The target is the addiction module toxin RelE, from bacteria: MKLIFDPRAEKFLDKIRDKERTKVFEYILLFEEYGFELDNRYLKKVTKNIWELRPKNIRLFFIKRATNYLIVHAMYKKSQKITKKTLKLLEKRIKSYL

The starting antibody Fv, numbered sequentially along each chain, is: VH: QVQLVESGAEVKKPGSSVKVSCKASGGSFSRYVLSWVRQAPGRGLEWMGRFIPRYGTANYAQNFPGRVTITADKSTSTVYMELRSLTSDDTAVYYCARISIPFVFGVWGQGTMVTVSS VL: AIRMTQSPSTLSASVGDRVTITCRASQTIDNYLAWYQQKPGKAPKLLIYDSSKLHSGVPSRFSGSGSGTEFTLTISSLQPDDFATYYCQQNYDDDEFTFGQGTRLEIK

Folding the sequences together gives this model.
Amino acid sequence: MKLIFDPRAEKFLDKIRDKERTKVFEYILLFEEYGFELDNRYLKKVTKNIWELRPKNIRLFFIKRATNYLIVHAMYKKSQKITKKTLKLLEKRIKSYL
Amino acid sequence: QVQLVESGAEVKKPGSSVKVSCKASGGSFSRYVLSWVRQAPGRGLEWMGRFIPRYGTANYAQNFPGRVTITADKSTSTVYMELRSLTSDDTAVYYCARISIPFVFGVWGQGTMVTVSS
Amino acid sequence: AIRMTQSPSTLSASVGDRVTITCRASQTIDNYLAWYQQKPGKAPKLLIYDSSKLHSGVPSRFSGSGSGTEFTLTISSLQPDDFATYYCQQNYDDDEFTFGQGTRLEIK
């Protein structure tokens, strides 16, 4: 199983600090090896179809797509709970892949 | 089964550098997160840093400011650790280890003794 | 960095004894603690992760417990093969892994 990036999510990774990017990559490898066995420190369900990886203060939102998983959005954590604005963005991006 | 085999023992002078290698086999090197951990004689374990071959990125422990560089050669499935500006306090066994079960060290190399003396 | 302190530094015991080794963290680390066994001249071997989960192939006489700042490793019936030094490691701060200073278990 593999995590693939939406170009906009990939652009976010290009802008963050090197230490942050390395942590993101570690969490991607953790998910590719352990999948949904990862606990809430690493991986949390956002909605029925959307999950988030949680590398420190960064959030990677992804969906299942065919045989892979697609990271549709990446951002710094803004609050303890995902905002309505973020949920609307995620839903809009997911529709563009349908 | 993942195996890690390190380079041989080294004797170095103060002020010099050492580069230890760790060859990985029995799995997909690009999926590894590899660390270096050292142990001075009669002392405990000290994490030095990690490297992710797939992405070519590293993180380093704060105790080694600017002295450690970890690199890899994907074609030979080998990770390297270079420690610069050696002192006698750097005399230790240097282990490479694979991070597995999130953030614990499940597979270890045999260790490389590095002795720093005049 | 999170400081890990083990006690005792050295422990002498006989085959068949129940032994307990303690590890204390300088701040809460939840249950993100591992235990390693190291024999002379060998690399460390993972015993326990997440405070209490046995790694594959580890004998059931080994057990771990604790959360927050205090953790224990227990060997319920000491065997000759258990002569070794034991290290705890926190992975709560996965940017700066730290180990306890070790506990040497000597078998009489």

All structures and outcomes described here are computational predictions, and none has been confirmed by experiment.

## Trial 1: heavy Y32L/V33I

The heavy Y32L/V33I variant is predicted to bind the target better than the starting design and becomes the running best. In CDR-H1, V33 only grazes target E26 and L29, whereas I33 rests against both. Position 32 stays at the margin of L29. The extra carbon of isoleucine plausibly fills a gap beside the target helix, although neither change is tested alone.

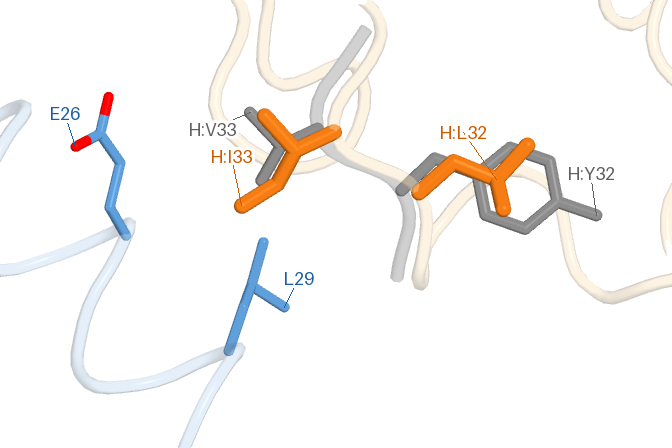
Heavy Y32L/V33I beside target E26 and L29, with old side chains in gray, new ones in orange and target residues in blue. The close-ups each come from a single predicted structure, whose polar contacts are dashed; some don't hold up in repeat predictions, and the text doesn't count them.

## Trial 2: light N91L

Light N91L, compared with the running best, is predicted to reduce affinity and is discarded. Either residue makes a backbone hydrogen bond from CDR-L3 to target R41. The cost may be indirect, as heavy T57 loses its hydrogen bond to target T22 and heavy P102 leaves target Y42.

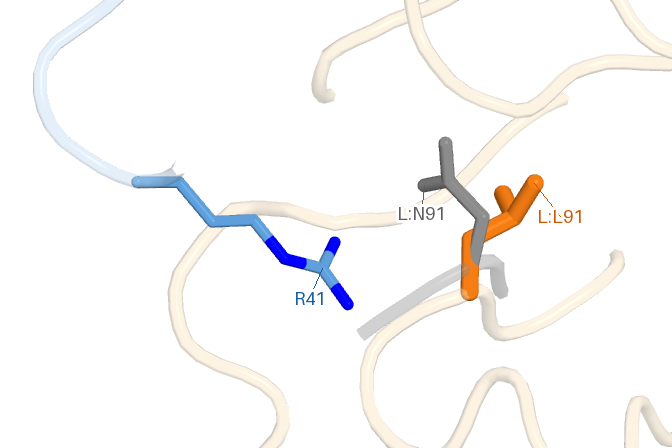
Light N91L beside target R41.

## Trial 3: light F97T

With light F97T, modelled binding gets better, and the change joins the running best. Neither side chain has a lasting contact with the target. Elsewhere, heavy F103 gains contact with target E26, while light N91 loses its backbone bond to target R41. A smaller residue may let neighbouring loops settle differently, but the contacts offer no direct explanation.

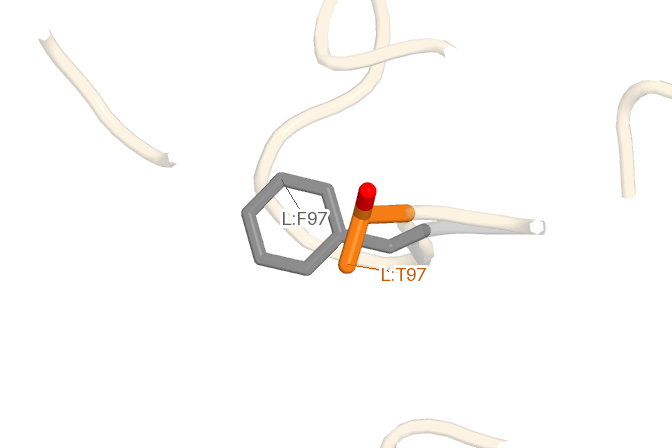
Light F97T, with no target residue close enough to be drawn.

## Trial 4: light D94T

The light D94T variant is expected to bind about equally well and is not retained. D94 forms salt bridges from CDR-L3 to target K23 and K56, whereas threonine offers a hydrogen bond to K23. This bond, with the restored one between light N91 and target R41, may offset the lost charge.

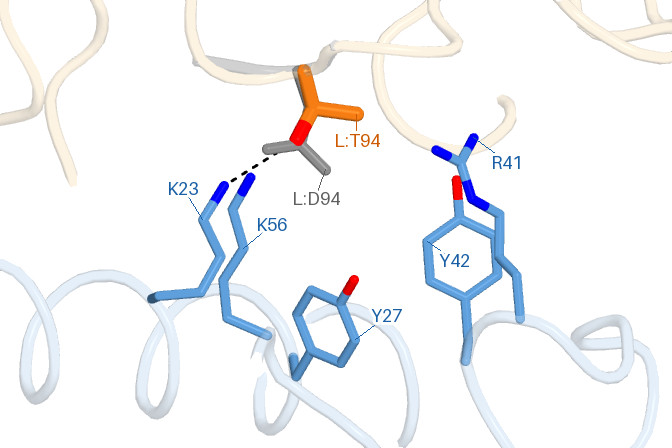
Light D94T among target K23, Y27, R41, Y42 and K56.

## Trial 5: heavy S100G

Heavy S100G is predicted to reduce affinity sharply, leaving the running best unchanged. The backbone hydrogen bonds from heavy S100 and I101 to target Y34 disappear. Further along CDR-H3, P102 loses target L30 and F103 loses target Y27. Glycine at this position probably loosens the loop, and new contacts from the other heavy loops do not compensate.

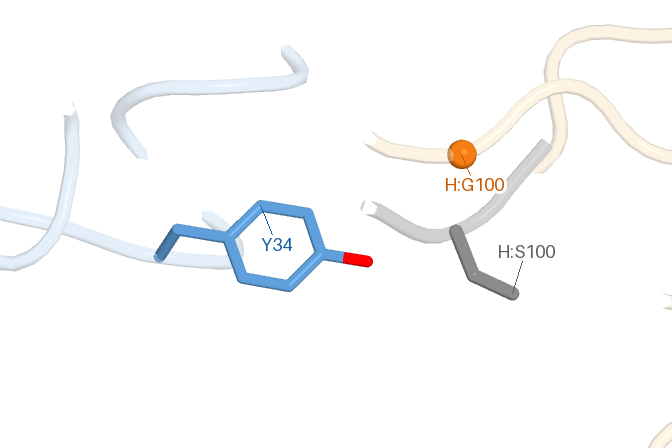
Heavy S100G beside target Y34.

## Trial 6: heavy S30T/R31F

For heavy S30T/R31F, computed binding gets worse, and the pair is dropped. Position 30 remains at the fringe of target L29, while F31 loses the faint contact that R31 makes there. Removing a positive charge near the acidic part of the target helix may matter, but these sparse contacts do not establish a cause.

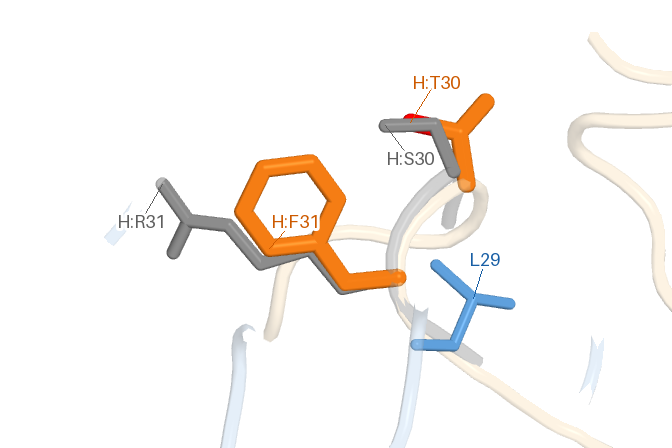
Heavy S30T/R31F near target L29.

## Trial 7: heavy N59D

The heavy N59D variant is predicted to bind worse and is set aside. In CDR-H2, N59 lies loosely beside target T22, K23 and E26, whereas aspartate leans against target K19 without forming a salt bridge. A negative charge so near E26 may be unfavourable.

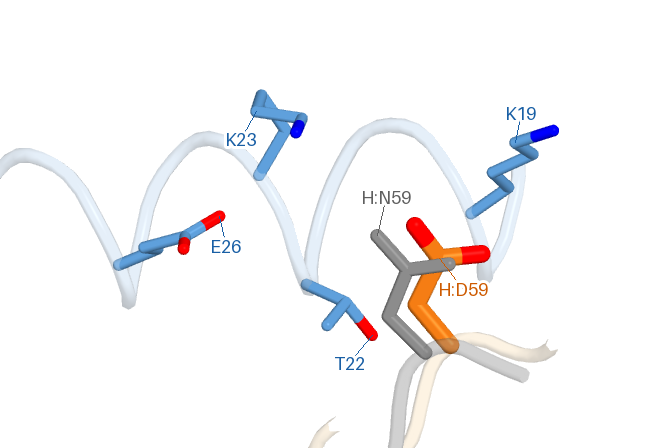
Heavy N59D with target K19, T22, K23 and E26.

## Trial 8: heavy A58F

Heavy A58F, relative to the running best, is predicted to reduce affinity greatly and is rejected. Like alanine, phenylalanine only brushes target T22. Adjacent heavy T57 gains contact with target F25 but loses its hydrogen bond to T22, suggesting that the bulky ring displaces this stretch of CDR-H2.

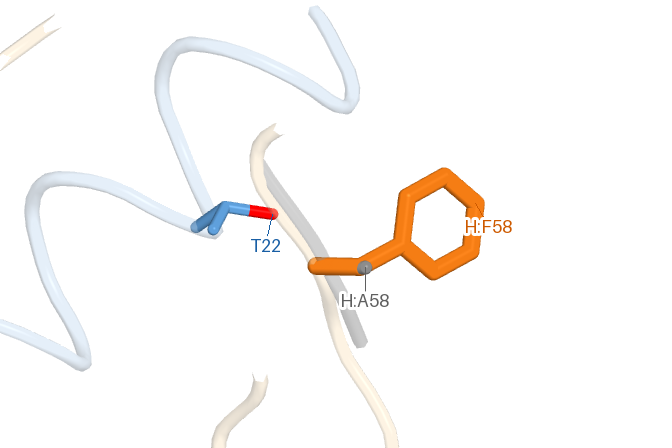
Heavy A58F near target T22.

## Trial 9: heavy S30N/light D93R

With heavy S30N/light D93R, modelled binding gets much worse, and neither change is kept. Heavy position 30 still skims target L29, while light R93 loses the aspartate's slight contact with target R41. Charge reversal beside a basic patch is a plausible cause, although the changes are not separated.

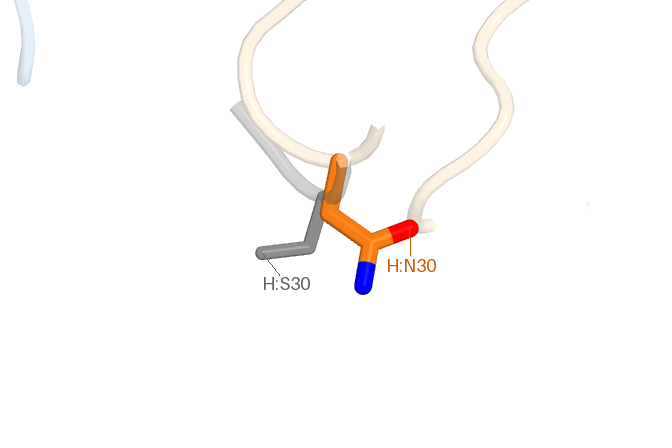
Heavy S30N, with no target residue near enough to appear.

## Trial 10: light D95E

The light D95E variant is expected to bind worse and is discarded. Aspartate forms salt bridges with target K23 and K56. Glutamate instead pairs with target K19 and merely lies against K23. Since the charge is conserved, side-chain length appears to determine which lysines are engaged.

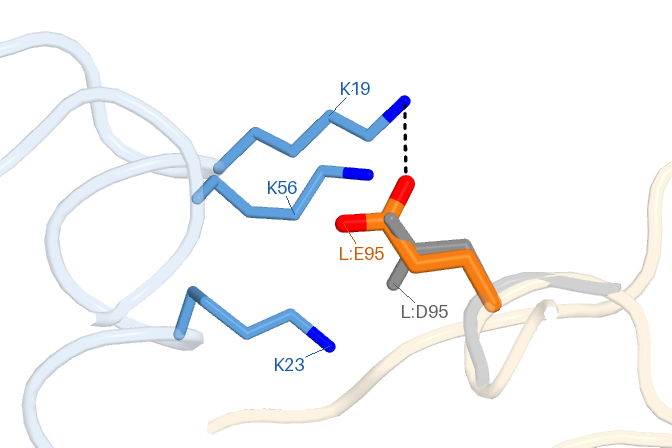
Light D95E with target K19, K23 and K56.

## Trial 11: heavy R54A

Heavy R54A is predicted to lower affinity, so arginine stays. Its long aliphatic stem lies against target L29 while its charged tip forms a salt bridge with target E32. Alanine reaches neither, which probably accounts for the loss.

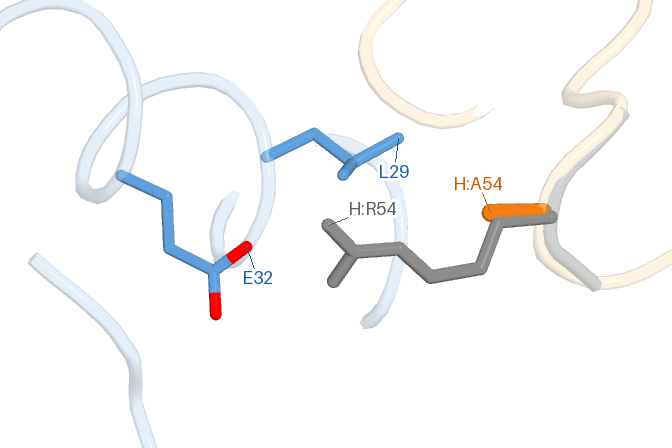
Heavy R54A with target L29 and E32.

## Trial 12: heavy Y55S/S100I

For heavy Y55S/S100I, computed binding gets far worse, and the running best stands. Y55 covers target F25 and L29, but serine reaches only F25, and nearby heavy R50, I52 and T57 also lose contacts. I100 preserves the backbone bond to target Y34. The contacts therefore point toward the missing aromatic ring, without excluding a cost from isoleucine.

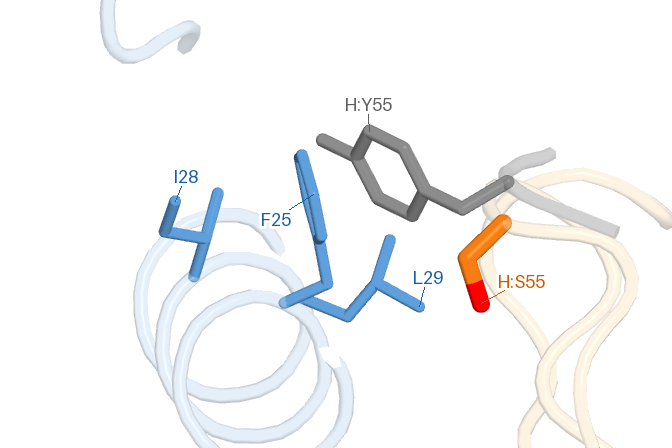
Heavy Y55S with target F25, I28 and L29.

## Trial 13: light Y32F/Y92W

The light Y32F/Y92W variant is predicted to bind about as well as the running best and is not adopted. Without its hydroxyl, CDR-L1 position 32 gives up its hydrogen bond and packing with target D39, keeps R41 and gains Y42. Light W92 retains the backbone bond to target R41 and also presses against that residue. Added packing may balance the lost polar contact.

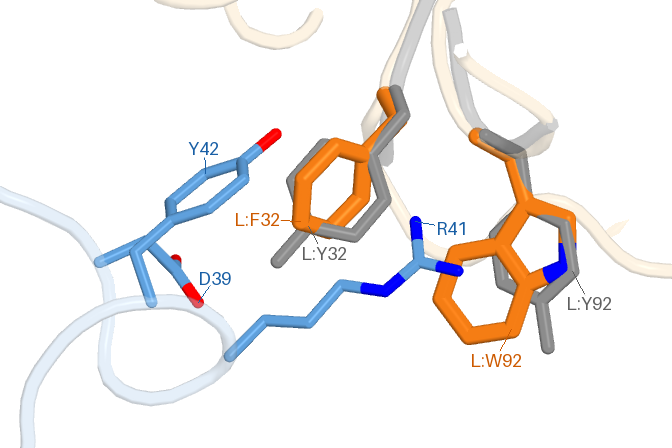
Light Y32F/Y92W with target D39, R41 and Y42.

## Trial 14: heavy I52H/N59H

Heavy I52H/N59H is predicted to weaken affinity and is dropped. H52 gains a hydrogen bond to target E26 but loses isoleucine's contact with F25, while H59 makes no persistent contact. Hydrogen bonds from heavy T57 to target T22 and from heavy I101 to target Y34 also vanish. A polar ring may suit the hydrophobic surface at position 52 poorly, though either change could be responsible.

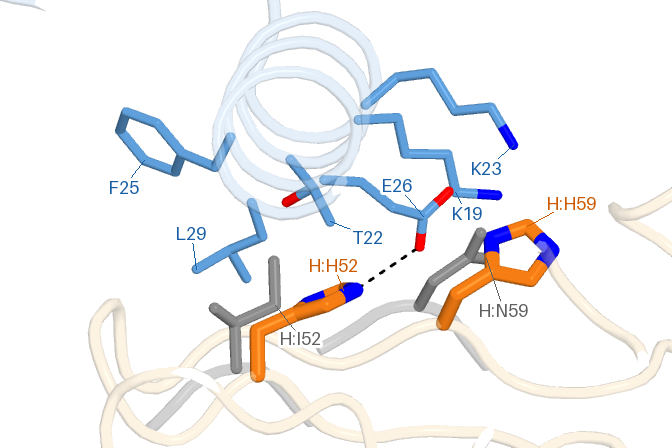
Heavy I52H/N59H with target K19, T22, K23, F25, E26 and L29.

## Trial 15: heavy I52L

With heavy I52L, predicted binding gets better, and the change enters the running best. Leucine meets the same target residues as isoleucine: F25, E26 and L29. Heavy N59 gains a hydrogen bond to E26, although acidic light D94 also comes close to that glutamate. Moving the side-chain branch outward may improve the fit while preserving hydrophobic character.

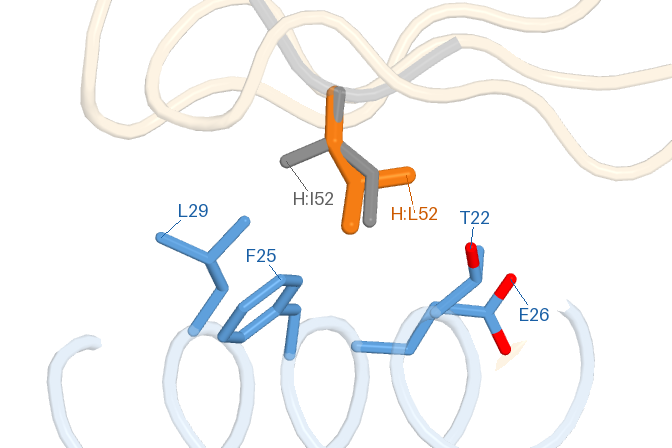
Heavy I52L with target T22, F25, E26 and L29.

## Trial 16: heavy S100D/P102G

The heavy S100D/P102G variant is expected to bind about equally well and is not carried forward. D100 still hydrogen-bonds to target Y34, and G102 trades proline's packing against target L30 and Y42 for a backbone bond to Y42. Heavy I101 gains contact with target Y34 and E37, but heavy R98 loses its salt bridge to target E33. Gains and losses appear to cancel.

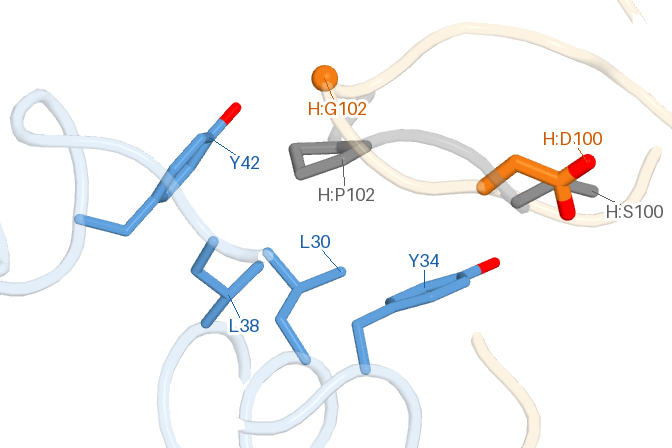
Heavy S100D/P102G with target L30, Y34, L38 and Y42.

## Trial 17: heavy Y55W/light Y92L

Heavy Y55W/light Y92L, compared with the running best, is predicted to reduce affinity and is rejected. Tryptophan adds target I28 to the contacts with F25 and L29, and light L92 keeps the backbone bond to target R41. However, heavy R54 leaves L29 and heavy N59 loses its bond to target E26. The larger ring may crowd its neighbours, though the light change could also contribute.

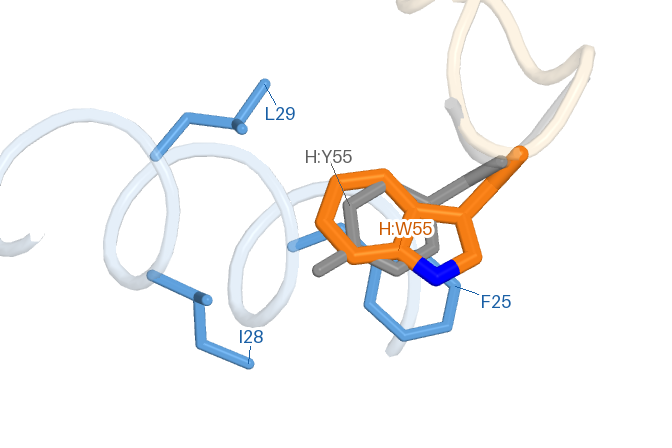
Heavy Y55W with target F25, I28 and L29.

## Trial 18: heavy P102K

For heavy P102K, modelled binding stays where it was, and proline is retained. Lysine keeps contact with target Y42 and exchanges L30 for a salt bridge with D39. Meanwhile, heavy S100 loses its backbone bond to target Y34, which may help offset the new charge pair.

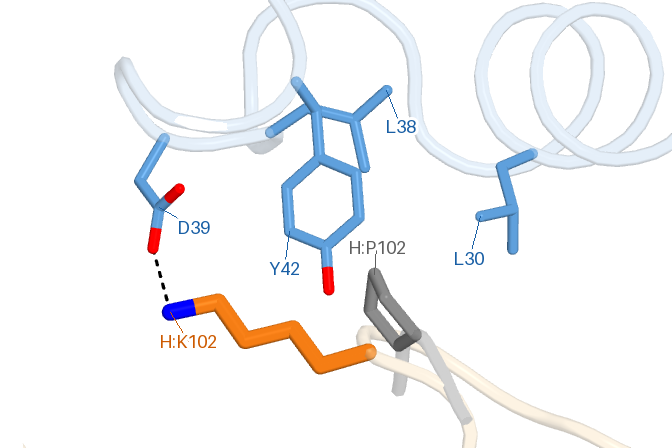
Heavy P102K with target L30, L38, D39 and Y42.

## The final design and the target's preferences

The overall best design carries heavy Y32L/V33I/I52L and light F97T. It is predicted to bind far better than the starting design, and its interface is modelled with confidence.

Its sequence is: VH: QVQLVESGAEVKKPGSSVKVSCKASGGSFSRLILSWVRQAPGRGLEWMGRFLPRYGTANYAQNFPGRVTITADKSTSTVYMELRSLTSDDTAVYYCARISIPFVFGVWGQGTMVTVSS VL: AIRMTQSPSTLSASVGDRVTITCRASQTIDNYLAWYQQKPGKAPKLLIYDSSKLHSGVPSRFSGSGSGTEFTLTISSLQPDDFATYYCQQNYDDDETTFGQGTRLEIK

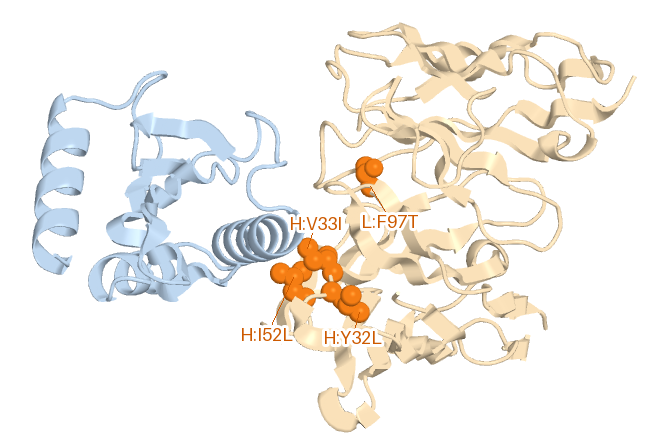
The final complex, with the target in pale blue, the binder in pale orange and side chains that differ from the start as orange spheres.

The predictions favour closely fitted hydrophobic side chains against the helical surface around target F25 and L29: leucine at heavy 52, tyrosine at heavy 55 and, from a paired change, isoleucine at heavy 33. In CDR-H3, F103 covers target Y27, L30 and Y42, while S100 and I101 hold target Y34 through backbone hydrogen bonds. Away from direct contact, threonine is preferred to phenylalanine at light 97.

Complementary charges flank this core. Heavy R54 pairs with target E32, heavy R31 and R98 with target E33, and light D94 and D95 with target K23 and K56. Light 95 favours the short aspartate, whereas light 94 tolerates threonine, much as heavy 102 tolerates lysine.

The predictions argue most strongly against glycine at heavy 100 and a bulky ring at heavy 58 and, on evidence from paired changes only, against serine at heavy 55 and arginine at light 93. They also disfavour truncating heavy R54, placing an acid at heavy 59 and putting leucine at light 91. A new contact seems to help little when it displaces the packing and hydrogen bonds already in place.